The binder covered a largely helical, hydrophobic surface of the mitochondrial ubiquinone biosynthesis protein COQ4, laying two helices across its aromatic and aliphatic side chains. All structures and binding outcomes here were computational predictions, and none was measured.

Target sequence: MAIAKSVRARAVGLRSLRVLCAQRSVAREFSVLNRPQPNYPGHIPLTPIERGALAIGSAVGSLLNPRRGDLIATVGETTATPFFIYRLRDAMLADPTGRRILRDRPRITSQTLSLPYLRSLPKNTVGYTYATWLDREGVSPDTRSSVQYIDDEECAYVMQRYRECHDFYHAVTGLPIVVEGEIALKAFEFMNTLIPMTGLSVFAAIRLKPEEKQRFWSIHLPWAIRSGLASKELINVYWEEQLERDVNELREELNIEKPPDLRDIRKKVREQKKAAKEAVIKS

Starting 92-residue minibinder: EEKEKKIIKFIIVFFIGFIILIISAMLLKDFFKMSKKYIKRKEKKGGGDKKDVKKLEKIQEFLIERYYKVIRKKFEDGDDSLEEFEEEEEEE

Predicted structure:
Amino acid sequence: MAIAKSVRARAVGLRSLRVLCAQRSVAREFSVLNRPQPNYPGHIPLTPIERGALAIGSAVGSLLNPRRGDLIATVGETTATPFFIYRLRDAMLADPTGRRILRDRPRITSQTLSLPYLRSLPKNTVGYTYATWLDREGVSPDTRSSVQYIDDEECAYVMQRYRECHDFYHAVTGLPIVVEGEIALKAFEFMNTLIPMTGLSVFAAIRLKPEEKQRFWSIHLPWAIRSGLASKELINVYWEEQLERDVNELREELNIEKPPDLRDIRKKVREQKKAAKEAVIKS
Amino acid sequence: EEKEKKIIKFIIVFFIGFIILIISAMLLKDFFKMSKKYIKRKEKKGGGDKKDVKKLEKIQEFLIERYYKVIRKKFEDGDDSLEEFEEEEEEE
């Protein structure tokens, strides 16, 4: 009785220790020199130190050369892992359309979307607005780099989908193409997606000129917070099925407030100044 | 040495502030999602208690304004810290 109880207690302790050691061995199996096999084509597993170094290096590199979208994409991937991208994936799983997107795994490329067709659509449609935005910026759907640094395959697709859908966010919100407008879109995306890189991008507002800062604080940031919180989660929009819809109808359905039109505001101010100057001259 | 300590302090304060903003954003999104479900359920039942819906809308606007003020303060605090750092760098 006592001997069997003592042996059983020691055997349990030894099994628990072996399980703990095996767990530590698995957790430390890969290093810079001994990497596990990729989880999906193009995946690059990183240690926590490598992830931090890459995030810092790509952030610095993107500051020095902001036109390198690959560095910006790298910052987004390394900072979203693992918590924030899992949260976004869960938001898709909680929505019937999001689940359908995760099942179908659609890709947005020049092979899957005919830009000539989108340009032929009525001017008020999502598809036309998207295509004209791409043309104005001189980019194509194919310029998006493939996700590399997110370990979970499903979460890697979620990041890929967000990256490919980003240009539709430009189209549906209708934000003007000015420096503070780009920052306002990032603030909207942060409130909508909670992806850290979009939130960090808002701090570019520190470098805005005084007039741009005033417009950003008084007009754009309040809009971005209100609309980002109130709107439906845009990751759950099946954009490929919305191309022929009126863009204003879709924006209203998504509960996205239309941002103030800076061009109209500037035009009104110029006309008011001209009228005031003419009134002084006649008096 | 003191210059390095000030840089480290700035980075820590910035990181902590950003983490707080992220957590606040997560809580705000959860609250707005639950509020939308409540409002939608009341509309389906017909003639729902409009007093409760208006109260929720007022709370939503208050939280948006509060969050905006927190972001603006963090931006202003970050701006001031950068100016302080630049001034000390020039003195040295």

Each trial mutated the incumbent, meaning the best binder so far, and was compared with it.

## Trial 1

A25G, K36W, I71V and R72E together were far inferior by the score. The variant could not be placed reliably. Binder A25 had rested against target F190 and M191, and I71 and R72 against target W217, so shortening those side chains may have loosened both helices.

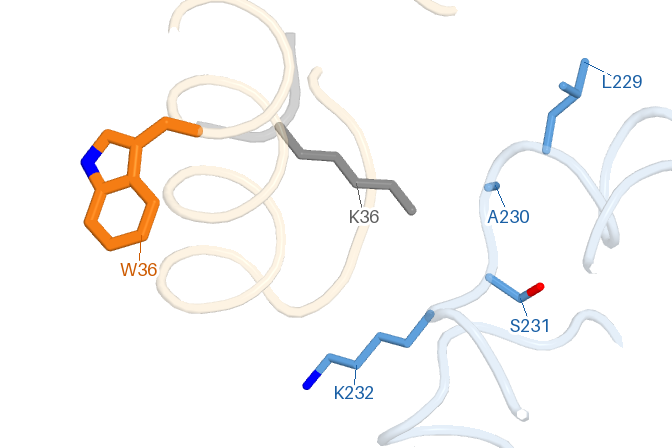
K36W overlaid on the earlier pose near target L229 and A230, with the old side chain gray, the new one orange and target residues blue. In every panel, a dashed line is a polar contact in that particular model; a bond that most other predictions lack is treated as absent in the text.

## Trial 2

F18H, L28V, K29L and L82Y also scored as far inferior, leaving the binding geometry uncertain. Histidine brought polarity to a position facing target L200 and F203, while leucine could not replace binder K29's hydrogen bonds to the target backbone at M191 and N192. Either could have hurt.

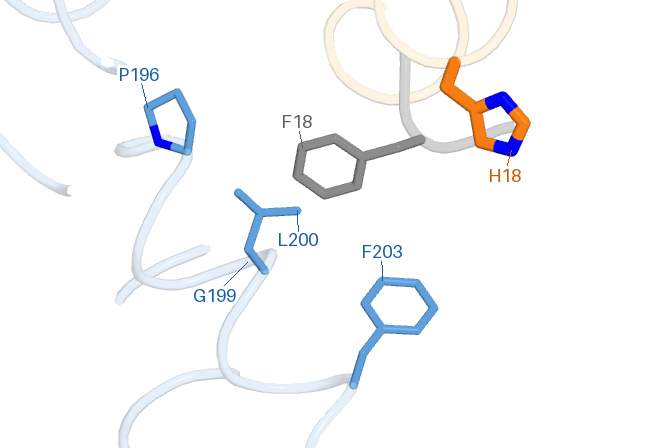
F18H superimposed on the earlier pose beside target G199, L200 and F203.

## Trial 3

With F18Y, A25N, L28E and Y68F, the score was greatly inferior. No dependable complex emerged. Binder A25 had touched target F190 and M191, and L28 target L229, greasy partners that would probably offer little compensation for stripping water from an amide or carboxylate.

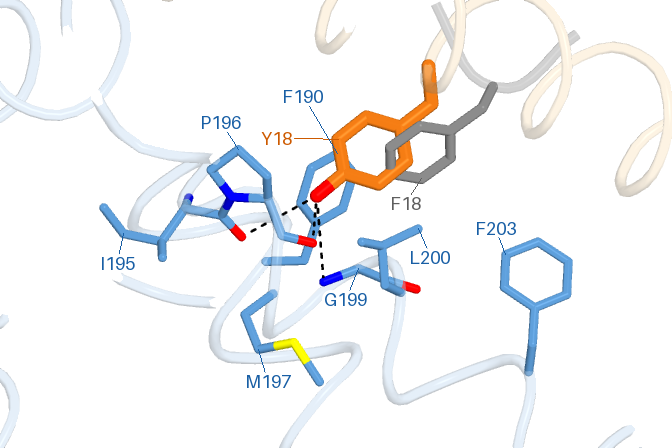
F18Y among target F190, P196, L200 and F203.

## Trial 4

The combination F18Y, F32N, Y67S and I71V was far inferior by the score, and its placement was unresolved. Small polar residues plausibly sacrificed the aromatic packing of binder F32 on target L229, and of binder Y67 on target M191 and I225.

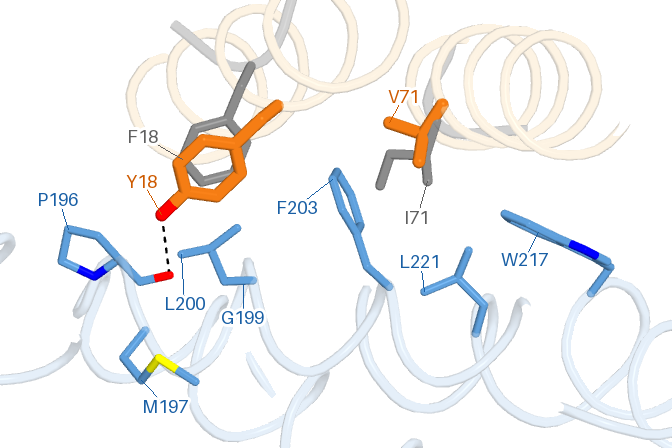
F18Y and I71V with target L200, F203, W217 and L221.

## Trial 5

L28F, F32L, Y68F and I71L produced a much inferior score. The original residues had covered the target from W217 to L229. Every replacement was hydrophobic, which suggested that shape mattered too, although there was no trustworthy model to check.

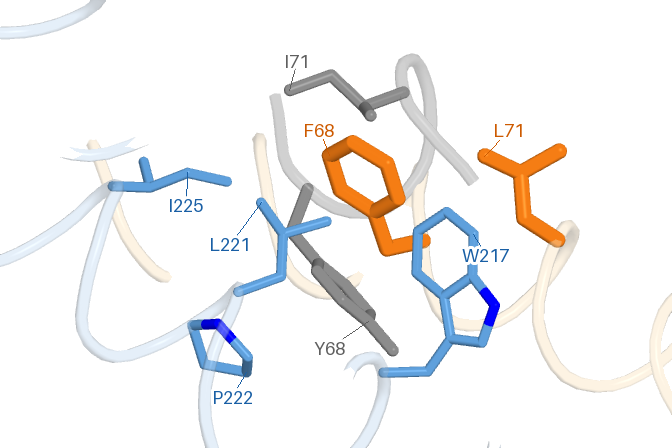
Y68F and I71L laid over the earlier pose at target W217, L221, P222 and I225.

## Trial 6

By the score, L28Y, Y68F, I71T and R72K were far inferior. The new contacts were uncertain, but phenylalanine lacked the hydroxyl available to binder Y68 for bonding to target W217's backbone. Threonine may also have suited target L221 and I225 poorly.

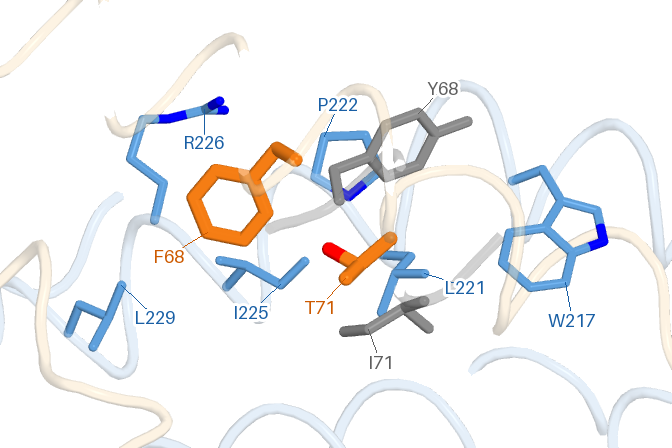
Y68F and I71T overlaid on the earlier pose near target W217, L221 and I225.

## Trial 7

The pair F14W and K33M proved far inferior by the score, with no credible docking. Tryptophan may have been too bulky against target L200 and F203, and methionine removed the charge that had paired with target E233.

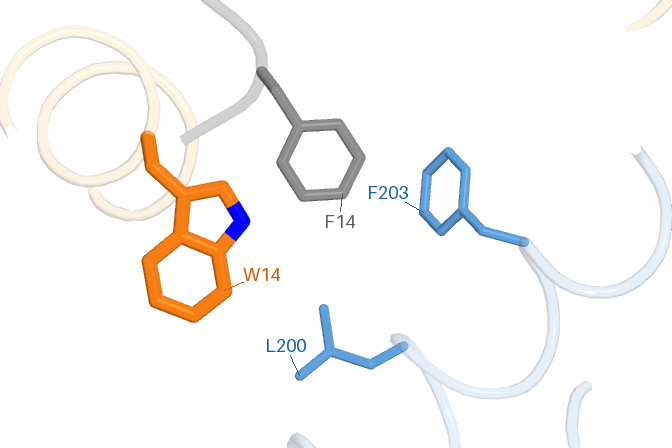
F14W superimposed on the earlier pose against target L200 and F203.

## Trial 8

A25V, K29R, Y68A and F75H gave a greatly inferior score and no reliable structure. Binder Y68 had spanned target W217, L221, P222 and I225, and F75 had met target A205, I206 and W217. Deleting one ring and making the other polar probably undermined that cluster.

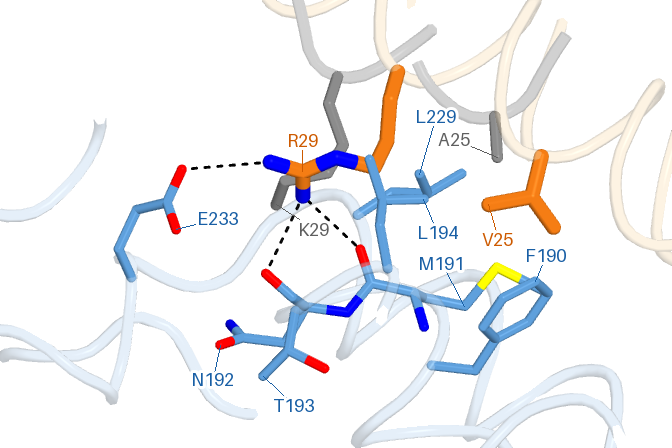
K29R and A25V near target F190, M191, N192 and L194.

## Trial 9

K29M with Y68F was far inferior by the score. Both mutations kept roughly the same bulk but removed a group that had hydrogen-bonded to the target backbone. Those bonds may have positioned the helices, though the uncertain model could not confirm this.

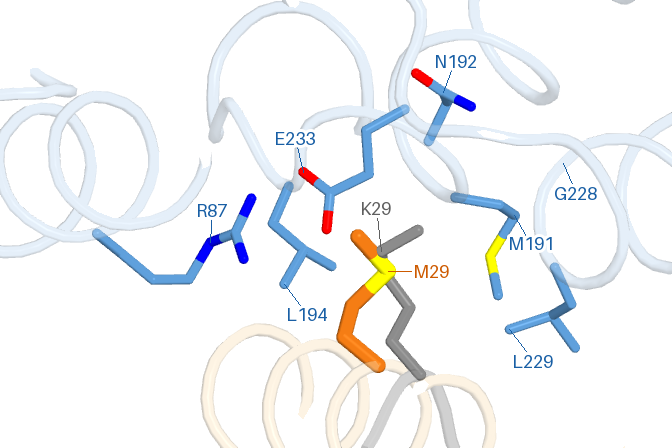
K29M laid over the earlier pose beside target M191, N192 and L194.

## Trial 10

I22V, K29A, Y67N and R72K scored as far inferior, so the starting design remained the incumbent. The variant found no convincing placement. Likely costs included binder K29's hydrogen bonds and the reach of binder I22 toward target F84 and F190.

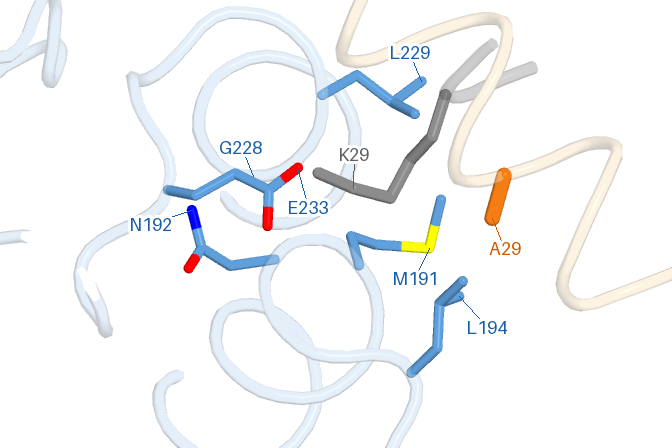
K29A overlaid on the earlier pose near target M191, N192 and L194.

## Trial 11

L21Q, I22M, K29Q and F32Y were superior by the score, and all four entered the new incumbent. Binder L21 had made no consistent contact, whereas Q21 lay against target F190, G199 and F203 and hydrogen-bonded to the G199 backbone. Binder Q29 kept the backbone bonds to target M191 and N192 and added a bond to target R87. An amide can accept a hydrogen bond from arginine, which a charged lysine cannot.

Binder M22 additionally reached target P196, and Y32 reached target A230, where binder K36 lost its packing. No single mutation could be given the credit.

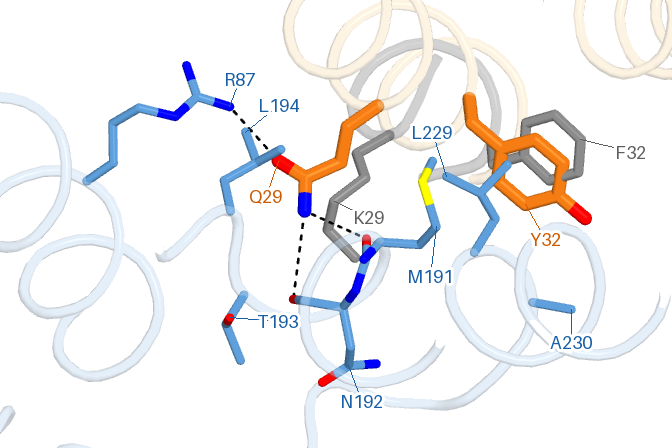
K29Q and F32Y with target R87, M191, N192, L229 and A230.

## Trial 12

E61G and D79E made the score far inferior. Binder E61 had only grazed target R226, and D79 had formed a salt bridge with target K213. Glycine may have destabilized the helix, or the longer acid may have misaligned the bridge, but the complex was too uncertain to tell.

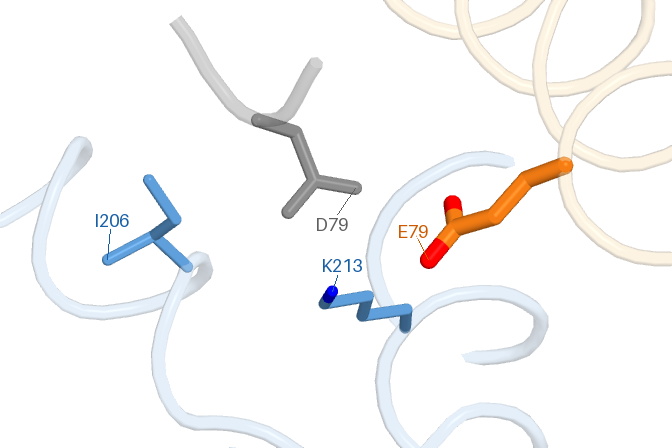
D79E superimposed on the earlier pose beside target I206 and K213.

## Trial 13

Pairing L28Q with F75L was much inferior by the score and left no dependable geometry. Glutamine added polarity opposite target L229, and leucine perhaps underfilled the space that binder F75 had occupied among target A205, I206 and W217.

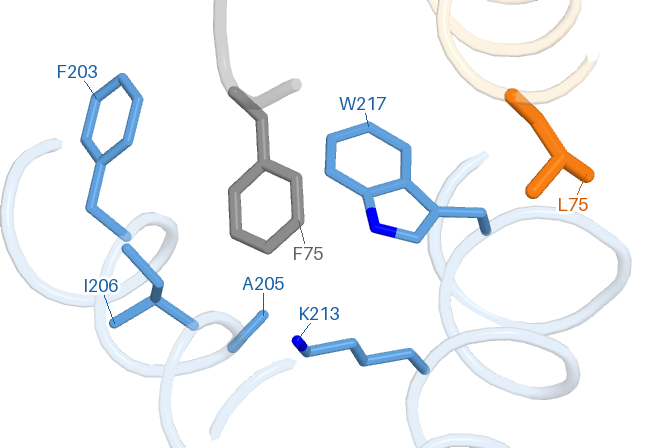
F75L laid over the earlier pose among target A205, I206 and W217.

## Trial 14

Q21M and Y68H were inferior by the score. Binder M21 kept its packing partners but lost the hydrogen bond to target G199. Binder H68 still bonded to target W217's backbone but stopped packing against W217 and I225, while binder I71 shifted from target W217 to L221. Either mutation could have explained the decline.

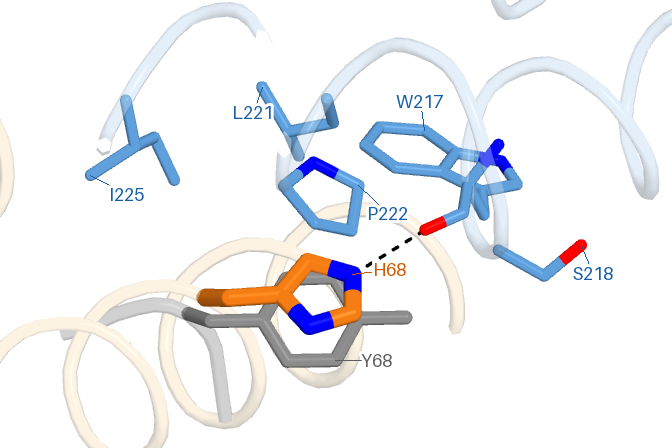
Y68H beside target W217, L221, P222 and I225.

## Trial 15

K33R and G78V gave a superior score, and both were carried forward. Binder R33 retained the salt bridge to target E233 and added a hydrogen bond to target N192's backbone, a double role suited to arginine's branched tip. Binder G78 had scarcely reached target I206, whereas V78 nestled against both F203 and I206.

Elsewhere, binder F14 gained target A59, binder E86 formed a salt bridge with target R207, and binder L82 lost target I206. Both the packing and the polar bonds may have contributed.

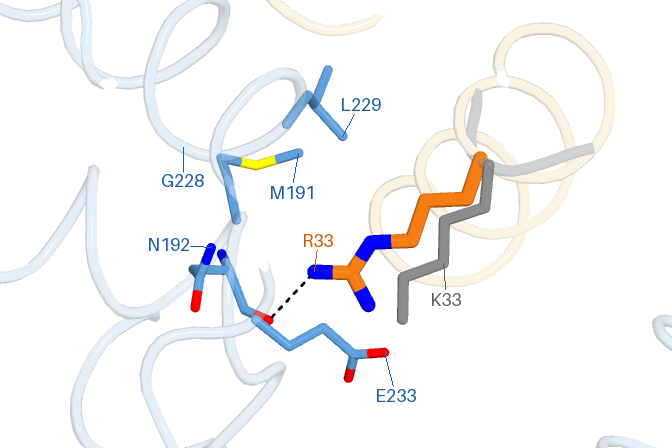
K33R near target N192 and E233, with the old binder overlaid on the new pose.

## Trial 16

Y67F with Y68H was about level by the score, so the incumbent stayed. Binder F67 still touched target M191 and I225, suggesting that its hydroxyl was dispensable. Binder H68 lost target P222 but kept the backbone bond and, unlike in trial 14, the packing on target W217 and I225. This hinted that Q21M had caused that earlier decline, although the backgrounds differed.

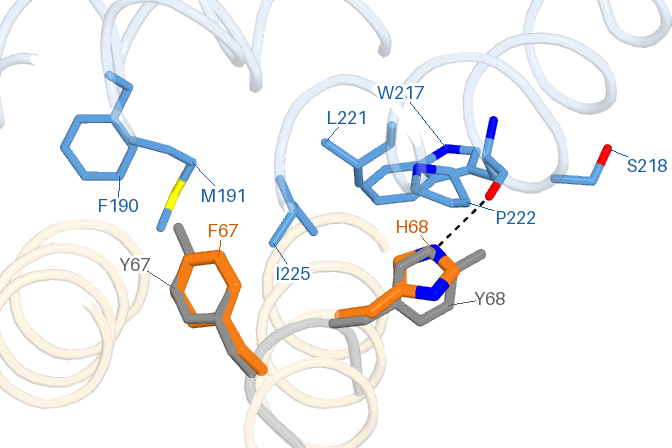
Y68H and Y67F with target M191, W217, L221 and I225.

## What the predictions favored

The best design came from trial 15 and was far superior to the start by the score. It carried L21Q, I22M, K29Q, F32Y, K33R and G78V.

Final sequence: EEKEKKIIKFIIVFFIGFIIQMISAMLLQDFYRMSKKYIKRKEKKGGGDKKDVKKLEKIQEFLIERYYKVIRKKFEDVDDSLEEFEEEEEEE

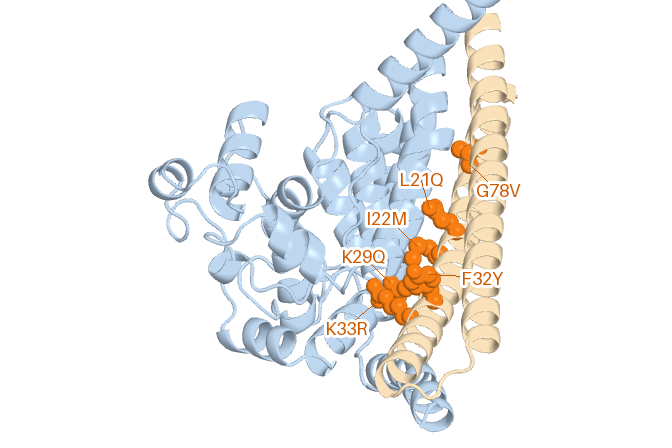
The whole final complex, with the target pale blue, the binder pale orange and side chains changed from the start as orange spheres.

The predictions favored broad hydrophobic coverage. On the binder's first helix, F14 and F18 covered target L200, M22 and M26 reached target F84 and F83, and L28 and Y32 met target L229. On the second, Y68, I71 and F75 surrounded target W217, an aromatic ring at 67 touched target M191, and V78 contacted target F203 and I206.

They also favored side chains able to hydrogen-bond to the target backbone: glutamine at binder positions 21 and 29, arginine at 33, and tyrosine, or in one setting histidine, at 68. Complementary charges completed the modelled interface, with binder D30, R33, E61, D79 and E86 facing target R87, E233, R226, K213 and R207, respectively.

The predictions disfavored combinations that removed those backbone bonds or put small or polar residues in place of the main hydrophobic contacts, and even conservative swaps often fared badly. Because mutations always came in groups, each positional preference remained an inference.